# Designing a nanobody against a Trm112p-domain protein

The target was a Trm112p-domain-containing protein from *Rhizophagus*.

Target sequence: MRLVTHNMLQCHVKGCNSNNFPLQLSDVEIEIQETDFNPKFLRNMLSKLEWNALVKTALEINITTLPNVLPNDLDEEFLKMLHRVLLETHIKQGQMICPNCNHTYPIKDGIPNMLLSETET

Starting nanobody, numbered sequentially along the chain: QLQLVESGGGLVQAGGSMRLSCAASGSISNYLMGWHRQAPGKQRELVAAINNDYTFYDDSVKGRFTISRDNTKNTVYLQMNSLKVEDTAVYYCARPDRRRLNYEYWGQGTQVTVSS

The two are predicted to dock like this:
């Protein structure tokens, strides 16, 4: 699972309606998988990101290269750094925990299991 | 083997100030040190973090809390100003393990209680 994917995931347990994003990463294994740099895609993606949640999640996995506030000037150095964090950083194993209801979503082989039982829907 | 010991917690009135300290038994100079808190019935959350080049604050504490460190004393500080009742929690100091990307070393915690 890439960090860009994590930024889109929210707890969906029935009745969990607040303080349910971002999901907290726990016991994760990280793998770097190189891919082609696409600055046009990154510029388009930025307006769709929950930036503060991305920074907080990155810090939970000791990635400190993201600025606290999005810069107005999106130079190539910034976009290359963002590419590495968003698109090349993969969570292969571990879990995500809802900060509100404590529900645990496992990550196995890079795939988040977002399935719920009938009682949780 | 790394030990982290928090101190400075206690009872404080809303609007008050408090300074937390975290003494480490080893070097902190190359690590992203974190202050976390856990309110009753909630998950532990990152409040502030610091390394040589970077500081982070959760939105709920920006402008009120200041993280700092003294590498010669292997100590991290959290200055908490304009305290609110919702800041009531156990505060934990944490350090990552270099082999893992998660926070691996935790202190015992220090209770902060903010009364109205």
């Amino acid at each position: 699972m890439r960090l860009v994917t994590h930024n889109m995931l929210q707890c969906h347990v029935k009745g969990c309606n607040s303080n349910n994003f971002p999901l907290q990463l726990s016991d994760v294994e990280i793998e770097i998988q190189e891919t082609d740099f696409n600055p046009k895609f990154l510029r388009n993606m930025l307006s769709k990101l929950e930036w503060n949640a991305l920074v907080k999640t990155a810090l939970e996995i000791n990635i400190t290269t993201l600025p606290n506030v999005l810069p107005n000037d999106l130079d190539e150095e910034f976009l290359k750094m963002l590419h590495r964090v968003l698109l090349e950083t993969h969570i292969k194993q571990g879990q995500m925990i809802c900060p509100n209801c404590n529900h645990t979503y496992p990550i196995k082989d890079g795939i988040p299991n977002m399935l719920l039982s009938e009682t949780e829907t | 083997q790394l030990q982290l010991v928090e101190s400075g917690g206690g009872l404080v009135q809303a609007g008050g100030s408090m300074r937390l300290s975290c003494a480490a038994s080893g070097s902190i100079s190359n690590y992203l040190m974190g202050w976390h808190r856990q309110a009753p019935g909630k998950q532990r959350e990152l409040v502030a973090a610091i390394n040589n080049d970077y500081t982070f604050y959760d939105d709920s504490v920006k402008g009120r809390f200041t993280i700092s460190r003294d590498n010669t004393k292997n100590t991290v500080y959290l200055q908490m100003n304009s305290l609110k009742v919702e800041d009531t929690a156990v505060y934990y100091c944490a350090r990552p393990d270099r082999r893992r990307l998660n926070y691996e070393y935790w202190g015992q915690g220090t209770q902060v209680t903010v009364s109205s």

Every effect reported here, like every structure, rests on computed prediction rather than measurement.

## Trial 1: L32G and N51R

L32G in CDR1 and N51R in CDR2 were set against the starting design, the first parent, and the advantage in predicted binding went to the parent. The changes removed a hydrophobic side chain and added a positive charge. Neither design could be placed reliably on the target, so no contact explained the loss.

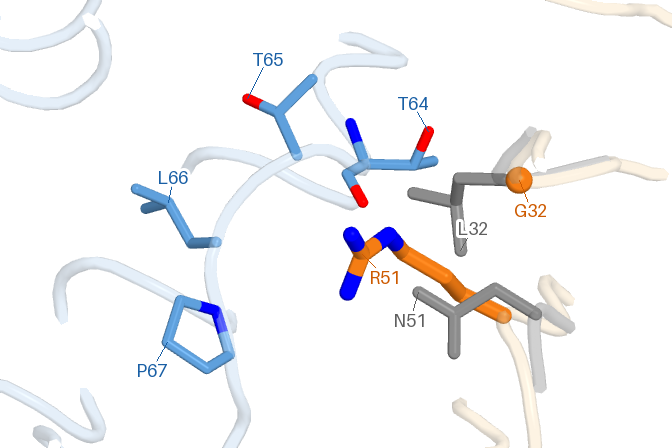
L32G and N51R near target T64, T65, L66 and P67, with the parent laid onto the variant's pose, old side chains in gray, new ones in orange and target residues in blue. The close-ups each come from a single predicted structure, whose polar contacts are dashed; only those that persist from model to model count as bonds in the text.

## Trial 2: N102H

Taken alone, N102H in CDR3 gave a variant predicted to bind less tightly than the parent. An imidazole ring replaced a small amide, but neither design had a dependable pose from which to read a cause.

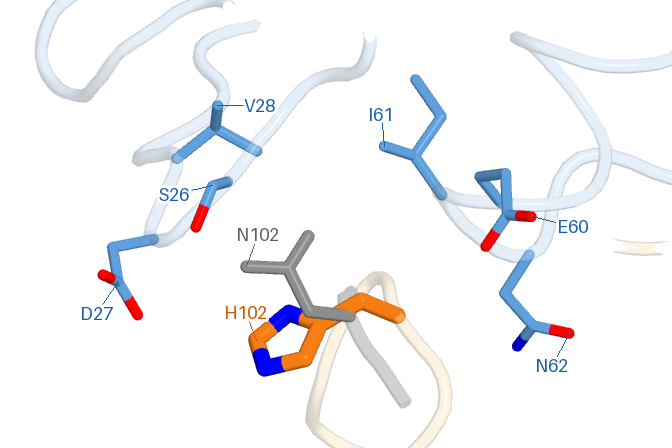
N102H with target S26, D27, V28, E60, I61 and N62.

## Trial 3: Y54Q

Y54Q in CDR2 underperformed the parent in predicted binding. It exchanged an aromatic ring for a flexible polar side chain. The binding geometry was still uncertain, leaving the loss unexplained, and the starting design remained the parent.

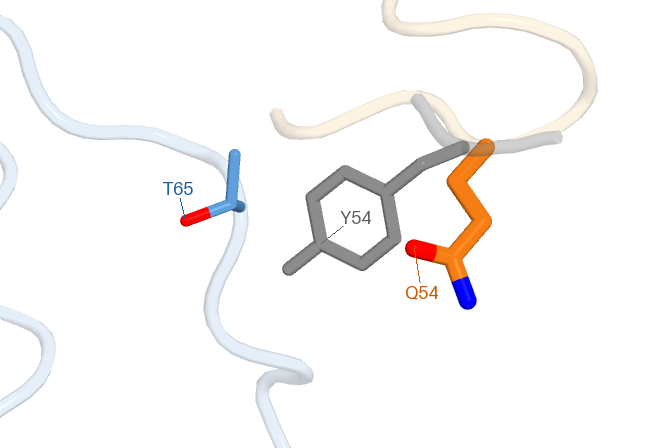
Y54Q near target T65, with the parent laid onto the variant's pose.

## Trial 4: P96G and Y103F

For P96G and Y103F, both in CDR3, the computed result was a gain in binding over the parent. The nanobody now adopted a well-defined pose, with its F103 resting against target E60 and its G96 making no consistent target contact. Glycine may have freed the loop from proline's constraint, or losing the tyrosine hydroxyl may have eased packing, but neither change was tested separately. Both were carried forward.

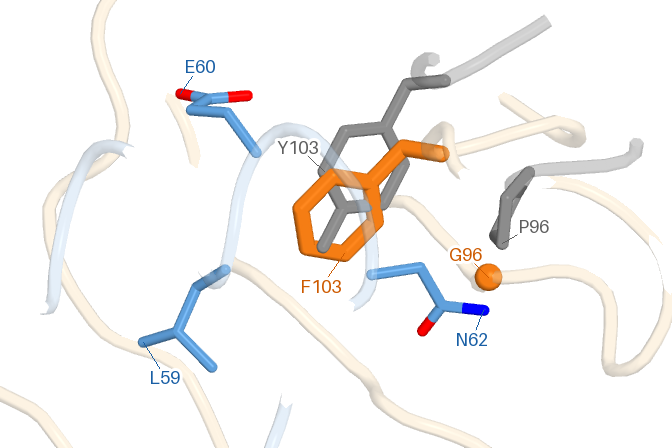
P96G and Y103F with target L59, E60 and N62.

## Trial 5: L32V and N102D

Between the parent and a variant carrying L32V and N102D, predicted binding favored the parent by a wide margin. Binder L32 had packed against target L59 and T64, while binder N102 had grazed target E60, I61 and N62. The variant had no reliable pose. Valine may have been too short, or aspartate may have been repelled by E60; this trial could not separate the two.

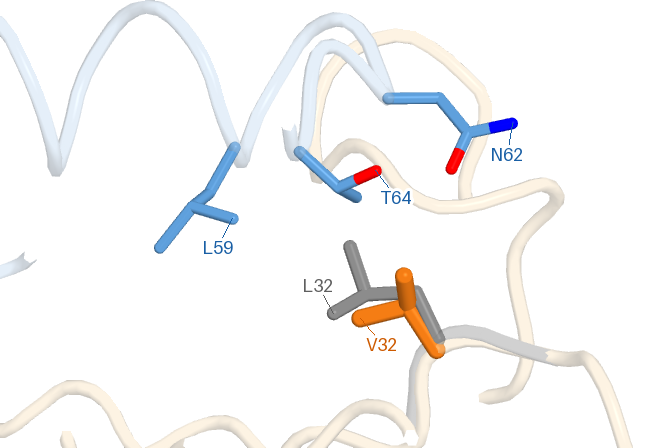
L32V near target L59, N62 and T64, with the variant laid onto the parent's pose.

## Trial 6: N102Q

On its own, N102Q was predicted to make the nanobody bind more tightly than the parent. Glutamine kept the neutral amide and added one methylene group of reach. Like asparagine, however, it only brushed target E60, I61 and N62, so the contacts did not explain the gain. This variant became the parent.

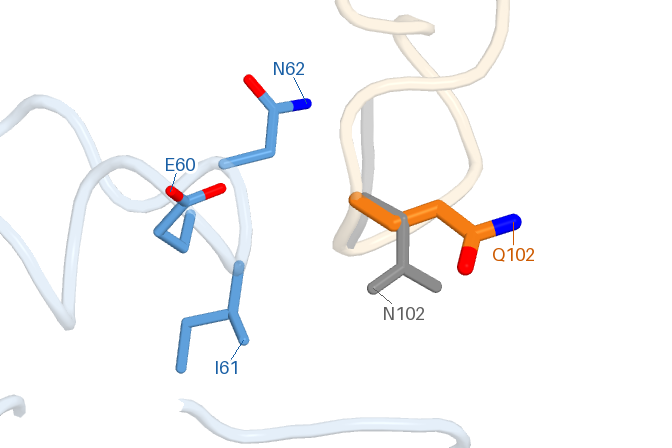
N102Q beside target E60, I61 and N62.

## Trial 7: N51G and T55S

The CDR2 pair N51G and T55S fell far short of the parent in modelled binding. Binder N51 had made only glancing contact with target T64, and the backbone of binder T55 had hydrogen-bonded to target N68. The variant could not be placed with confidence. Since neither contact involved much side-chain packing, the smaller residues may instead have acted by loosening CDR2, although their separate effects were unknown.

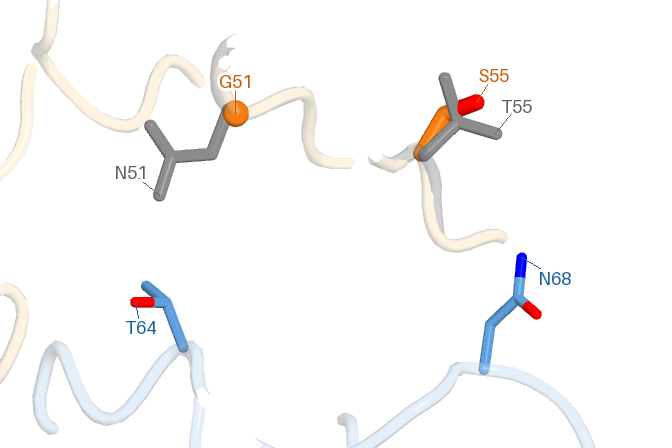
N51G and T55S near target T64 and N68, with the variant laid onto the parent's pose.

## Trial 8: L32V

When L32V was examined by itself, the result was a large loss of predicted binding relative to the parent. Leucine had lain against target L59 and T64, whereas valine left no dependable pose. Valine is one carbon shorter and branches next to the backbone, so it probably could not fill the same space. This change could thus have accounted for the loss in trial 5, leaving the effect of N102D unresolved.

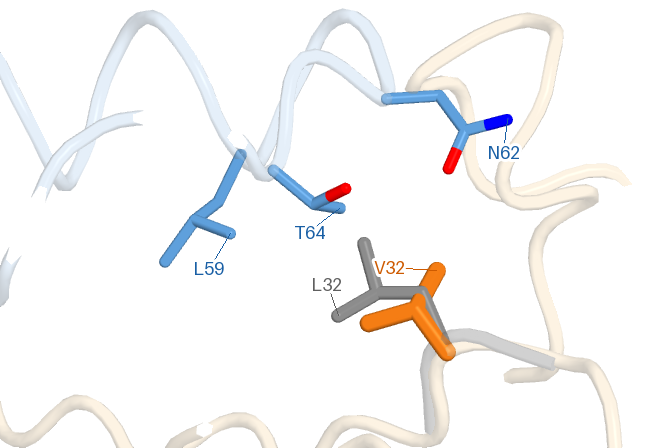
L32V beside target L59, N62 and T64, with the variant superimposed on the parent's pose.

## Trial 9: D58L

D58L in CDR2 was compared with the parent, and the parent held a large advantage in predicted binding. Binder D58 had packed against target K56 and formed a salt bridge with it. Leucine is similar in shape but uncharged, and the variant had no settled pose, which suggested that the charge pair helped to position the nanobody.

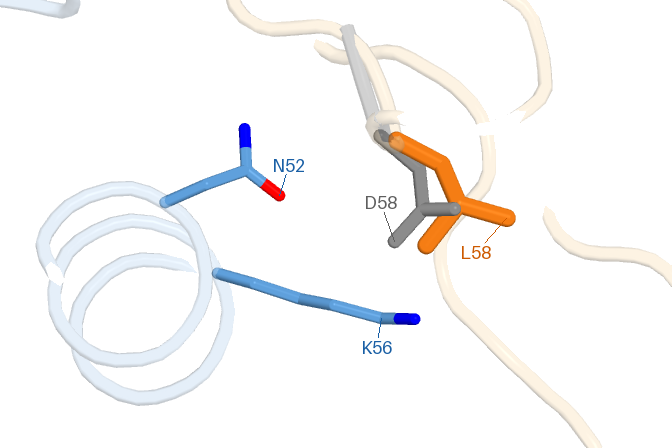
D58L near target N52 and K56, with the variant laid onto the parent's pose.

## Trial 10: Y54T and L101W

Taken together, Y54T in CDR2 and L101W in CDR3 were predicted to give much weaker binding than the parent's. Binder Y54 had packed against target L59, L66, P67 and N68 and hydrogen-bonded to the L66 backbone. Binder L101 had rested on target I30 and I61. No trustworthy pose remained. Threonine probably could not span tyrosine's contacts, and tryptophan may have fitted poorly, but the loss could not be assigned to either.

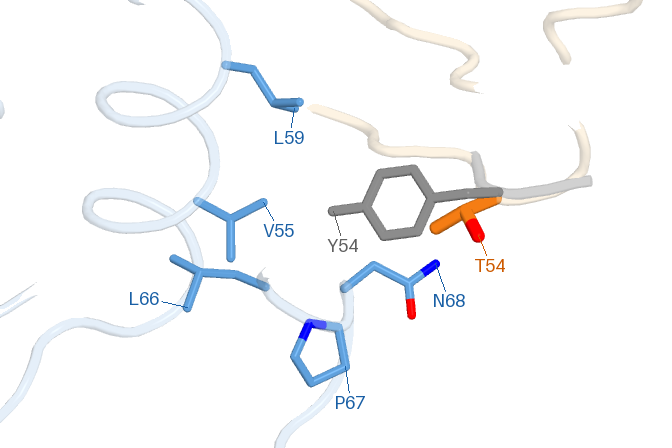
Y54T near target V55, L59, L66, P67 and N68, with the variant laid onto the parent's pose.

## Trial 11: T55I and L101Y

The variant with T55I and L101Y far outperformed the parent in predicted binding. Binder Y101 kept leucine's contacts with target I30 and I61 and also reached target I32 and I63, its broad ring apparently suiting this hydrophobic patch. Binder I55 retained the backbone hydrogen bond to target N68, which did not require threonine's hydroxyl.

Elsewhere, binder L32 gained packing against target N62, and binder Y54 gained a hydrogen bond to target N68 while losing its packing with P67. Target N52 lost its packing with binder F56 and its hydrogen bond to the backbone of binder Y57. This comparison could not divide the credit between the changes, and both were carried forward.

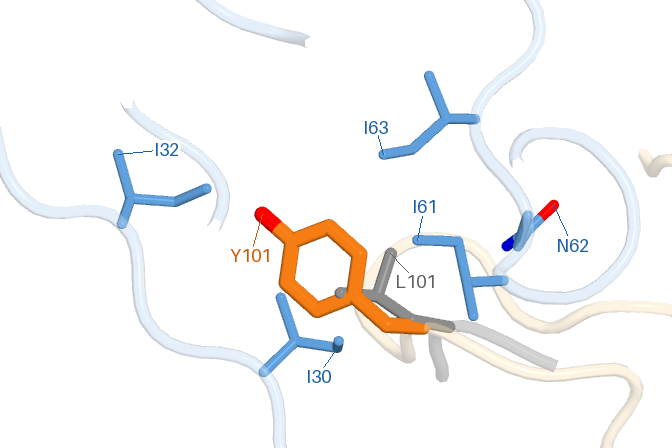
L101Y with target I30, I32, I61, N62 and I63.

## Trial 12: Y54R

For Y54R, the computed outcome was a loss of binding relative to the parent. Arginine preserved the hydrogen bond to the backbone of target L66, but not the packing against target L59 and N68 or the hydrogen bond to N68. Binder L32 also ceased to pack against target N62. The site appeared to favor a flat ring as well as a hydrogen-bond donor.

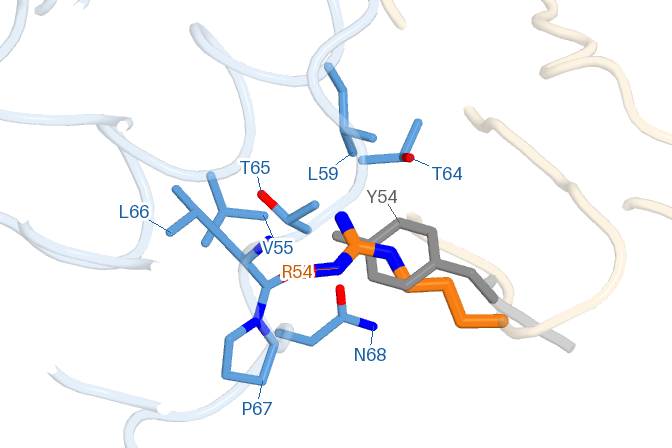
Y54R among target V55, L59 and T64 through N68.

## Trial 13: G96Y

With G96Y set against the parent, the predicted binding advantage lay heavily with the parent. Binder G96 had only skimmed target N62, and the tyrosine variant had no reliable placement. The ring may have crowded the interface or distorted CDR3. A need for a small or flexible residue would also fit the uncertain poses seen with proline here.

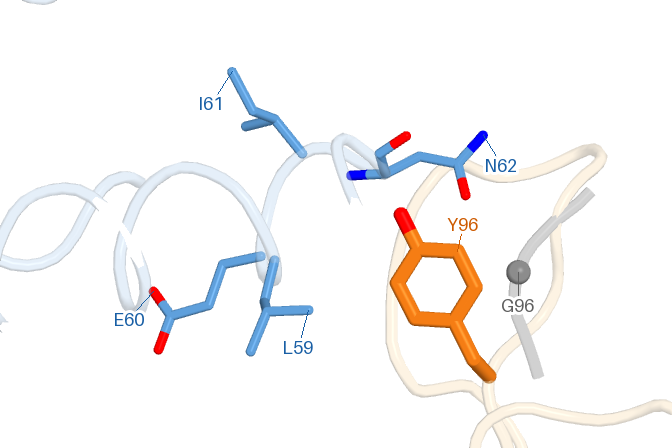
G96Y with target L59, E60, I61 and N62.

## Trial 14: Y101P

By itself, Y101P yielded a variant expected to bind less tightly than the parent. Proline kept contact with target I30 and I61 and picked up V28, but lost target I32 and I63. The packing of binder L32 on target N62 and the hydrogen bond from binder Y54 to target N68 also disappeared.

New hydrogen bonds joined binder K42 to target N100 and the backbone of binder R44 to target Q24, and Y54 again lay against target P67. These additions apparently did not make up for the losses.

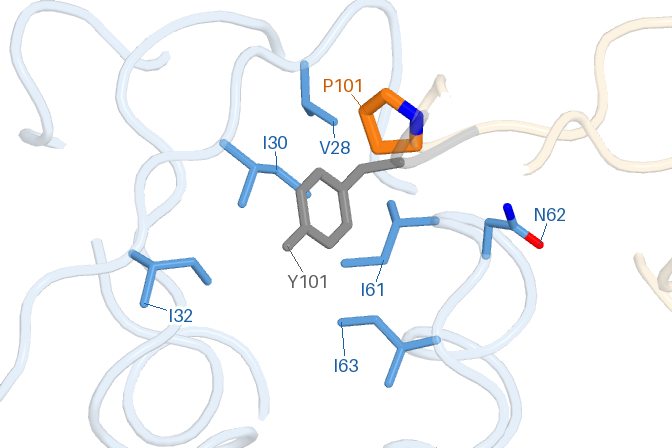
Y101P with target V28, I30, I32, I61, N62 and I63.

## Trial 15: L32I and R100L

L32I, combined with R100L in CDR3, greatly underperformed the parent in modelled binding. Isoleucine only grazed target L59, N62 and T64, where leucine had packed. At binder position 100, a backbone hydrogen bond to target N62 gave way to a faint contact, and binder Y101 lost its packing with target I63. Isoleucine branches next to the backbone like valine and may have shared its poor fit, but R100L could also have shifted CDR3.

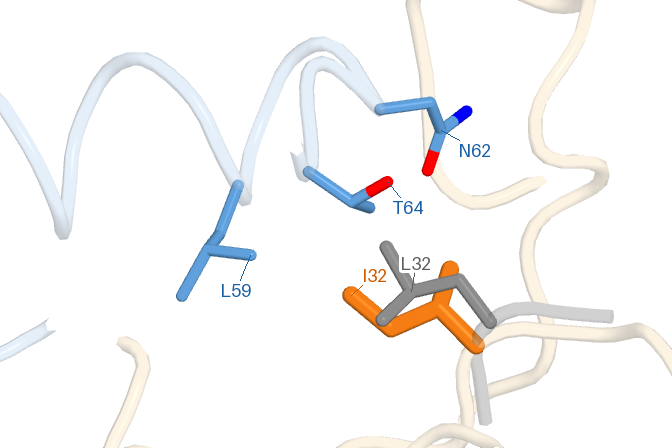
L32I beside target L59, N62 and T64.

## Trial 16: Y101L

Y101L restored the original leucine while keeping binder I55, and the result was a large loss of predicted binding relative to the parent. Leucine reached target I30 and I61 but not I32 or I63, and binder L32 no longer packed against target N62. Binder F56 and Y57 regained their contacts with target N52, and the backbone of binder R44 bonded to target Q24, without offsetting the loss.

This reversal showed that T55I could not sustain the gain of trial 11 without Y101. The contacts did not clearly explain why leucine cost more than proline.

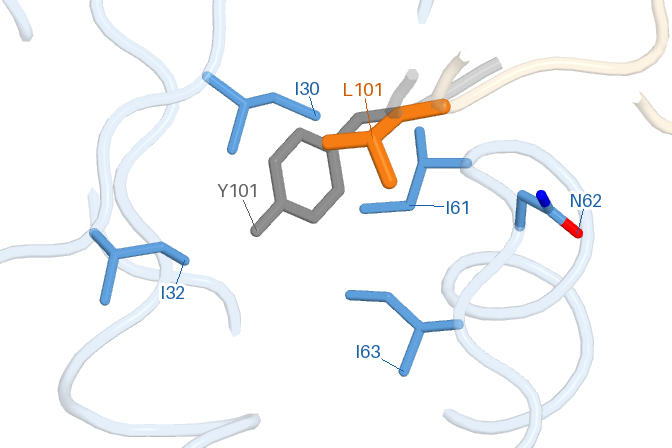
Y101L with target I30, I32, I61, N62 and I63.

## What the predictions favor

The best design came from trial 11. It carried T55I, P96G, L101Y, N102Q and Y103F, had a confidently modelled interface and was predicted to bind far better than the starting nanobody.

Final sequence: QLQLVESGGGLVQAGGSMRLSCAASGSISNYLMGWHRQAPGKQRELVAAINNDYIFYDDSVKGRFTISRDNTKNTVYLQMNSLKVEDTAVYYCARGDRRRYQFEYWGQGTQVTVSS

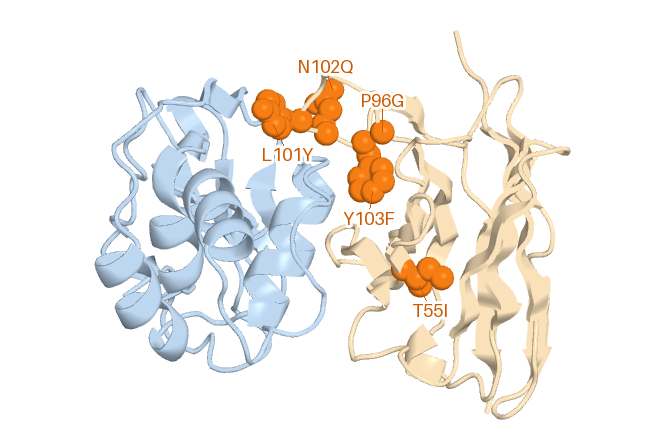
The final complex, with the target in pale blue, the binder in pale orange and side chains that differ from the start as orange spheres.

The predictions favor a binder that covers two largely hydrophobic areas of this target. Tyrosine at binder position 101 spans target I30, I32, I61 and I63. Around target L59, the preferred binder residues are leucine at 32, which also meets target N62 and T64, and tyrosine at 54, which combines ring packing with hydrogen bonds to target L66 and N68. Aspartate at binder position 58 supplies a negative charge opposite target K56. In CDR3, the predictions favor glutamine at 102 and the pairing of glycine at 96 with phenylalanine at 103.

Backbone hydrogen bonds support this arrangement, from binder I55 to target N68 and from binder D97 and R100 to target N62. Binder F56 and framework residues H36, E45 and L46 meet the target helix spanning V55 to E60, while binder G41, K42 and Q43 reach the area of target I97, N100 and N102. D97, F56 and these framework positions were never varied, so their preferences remain unknown.

The single changes to avoid, according to the predictions, are shortening binder L32 to valine, replacing the charge of D58 with leucine, putting a bulky ring at 96, and giving up the tyrosine at 54 or 101 for the nonaromatic residues tried there.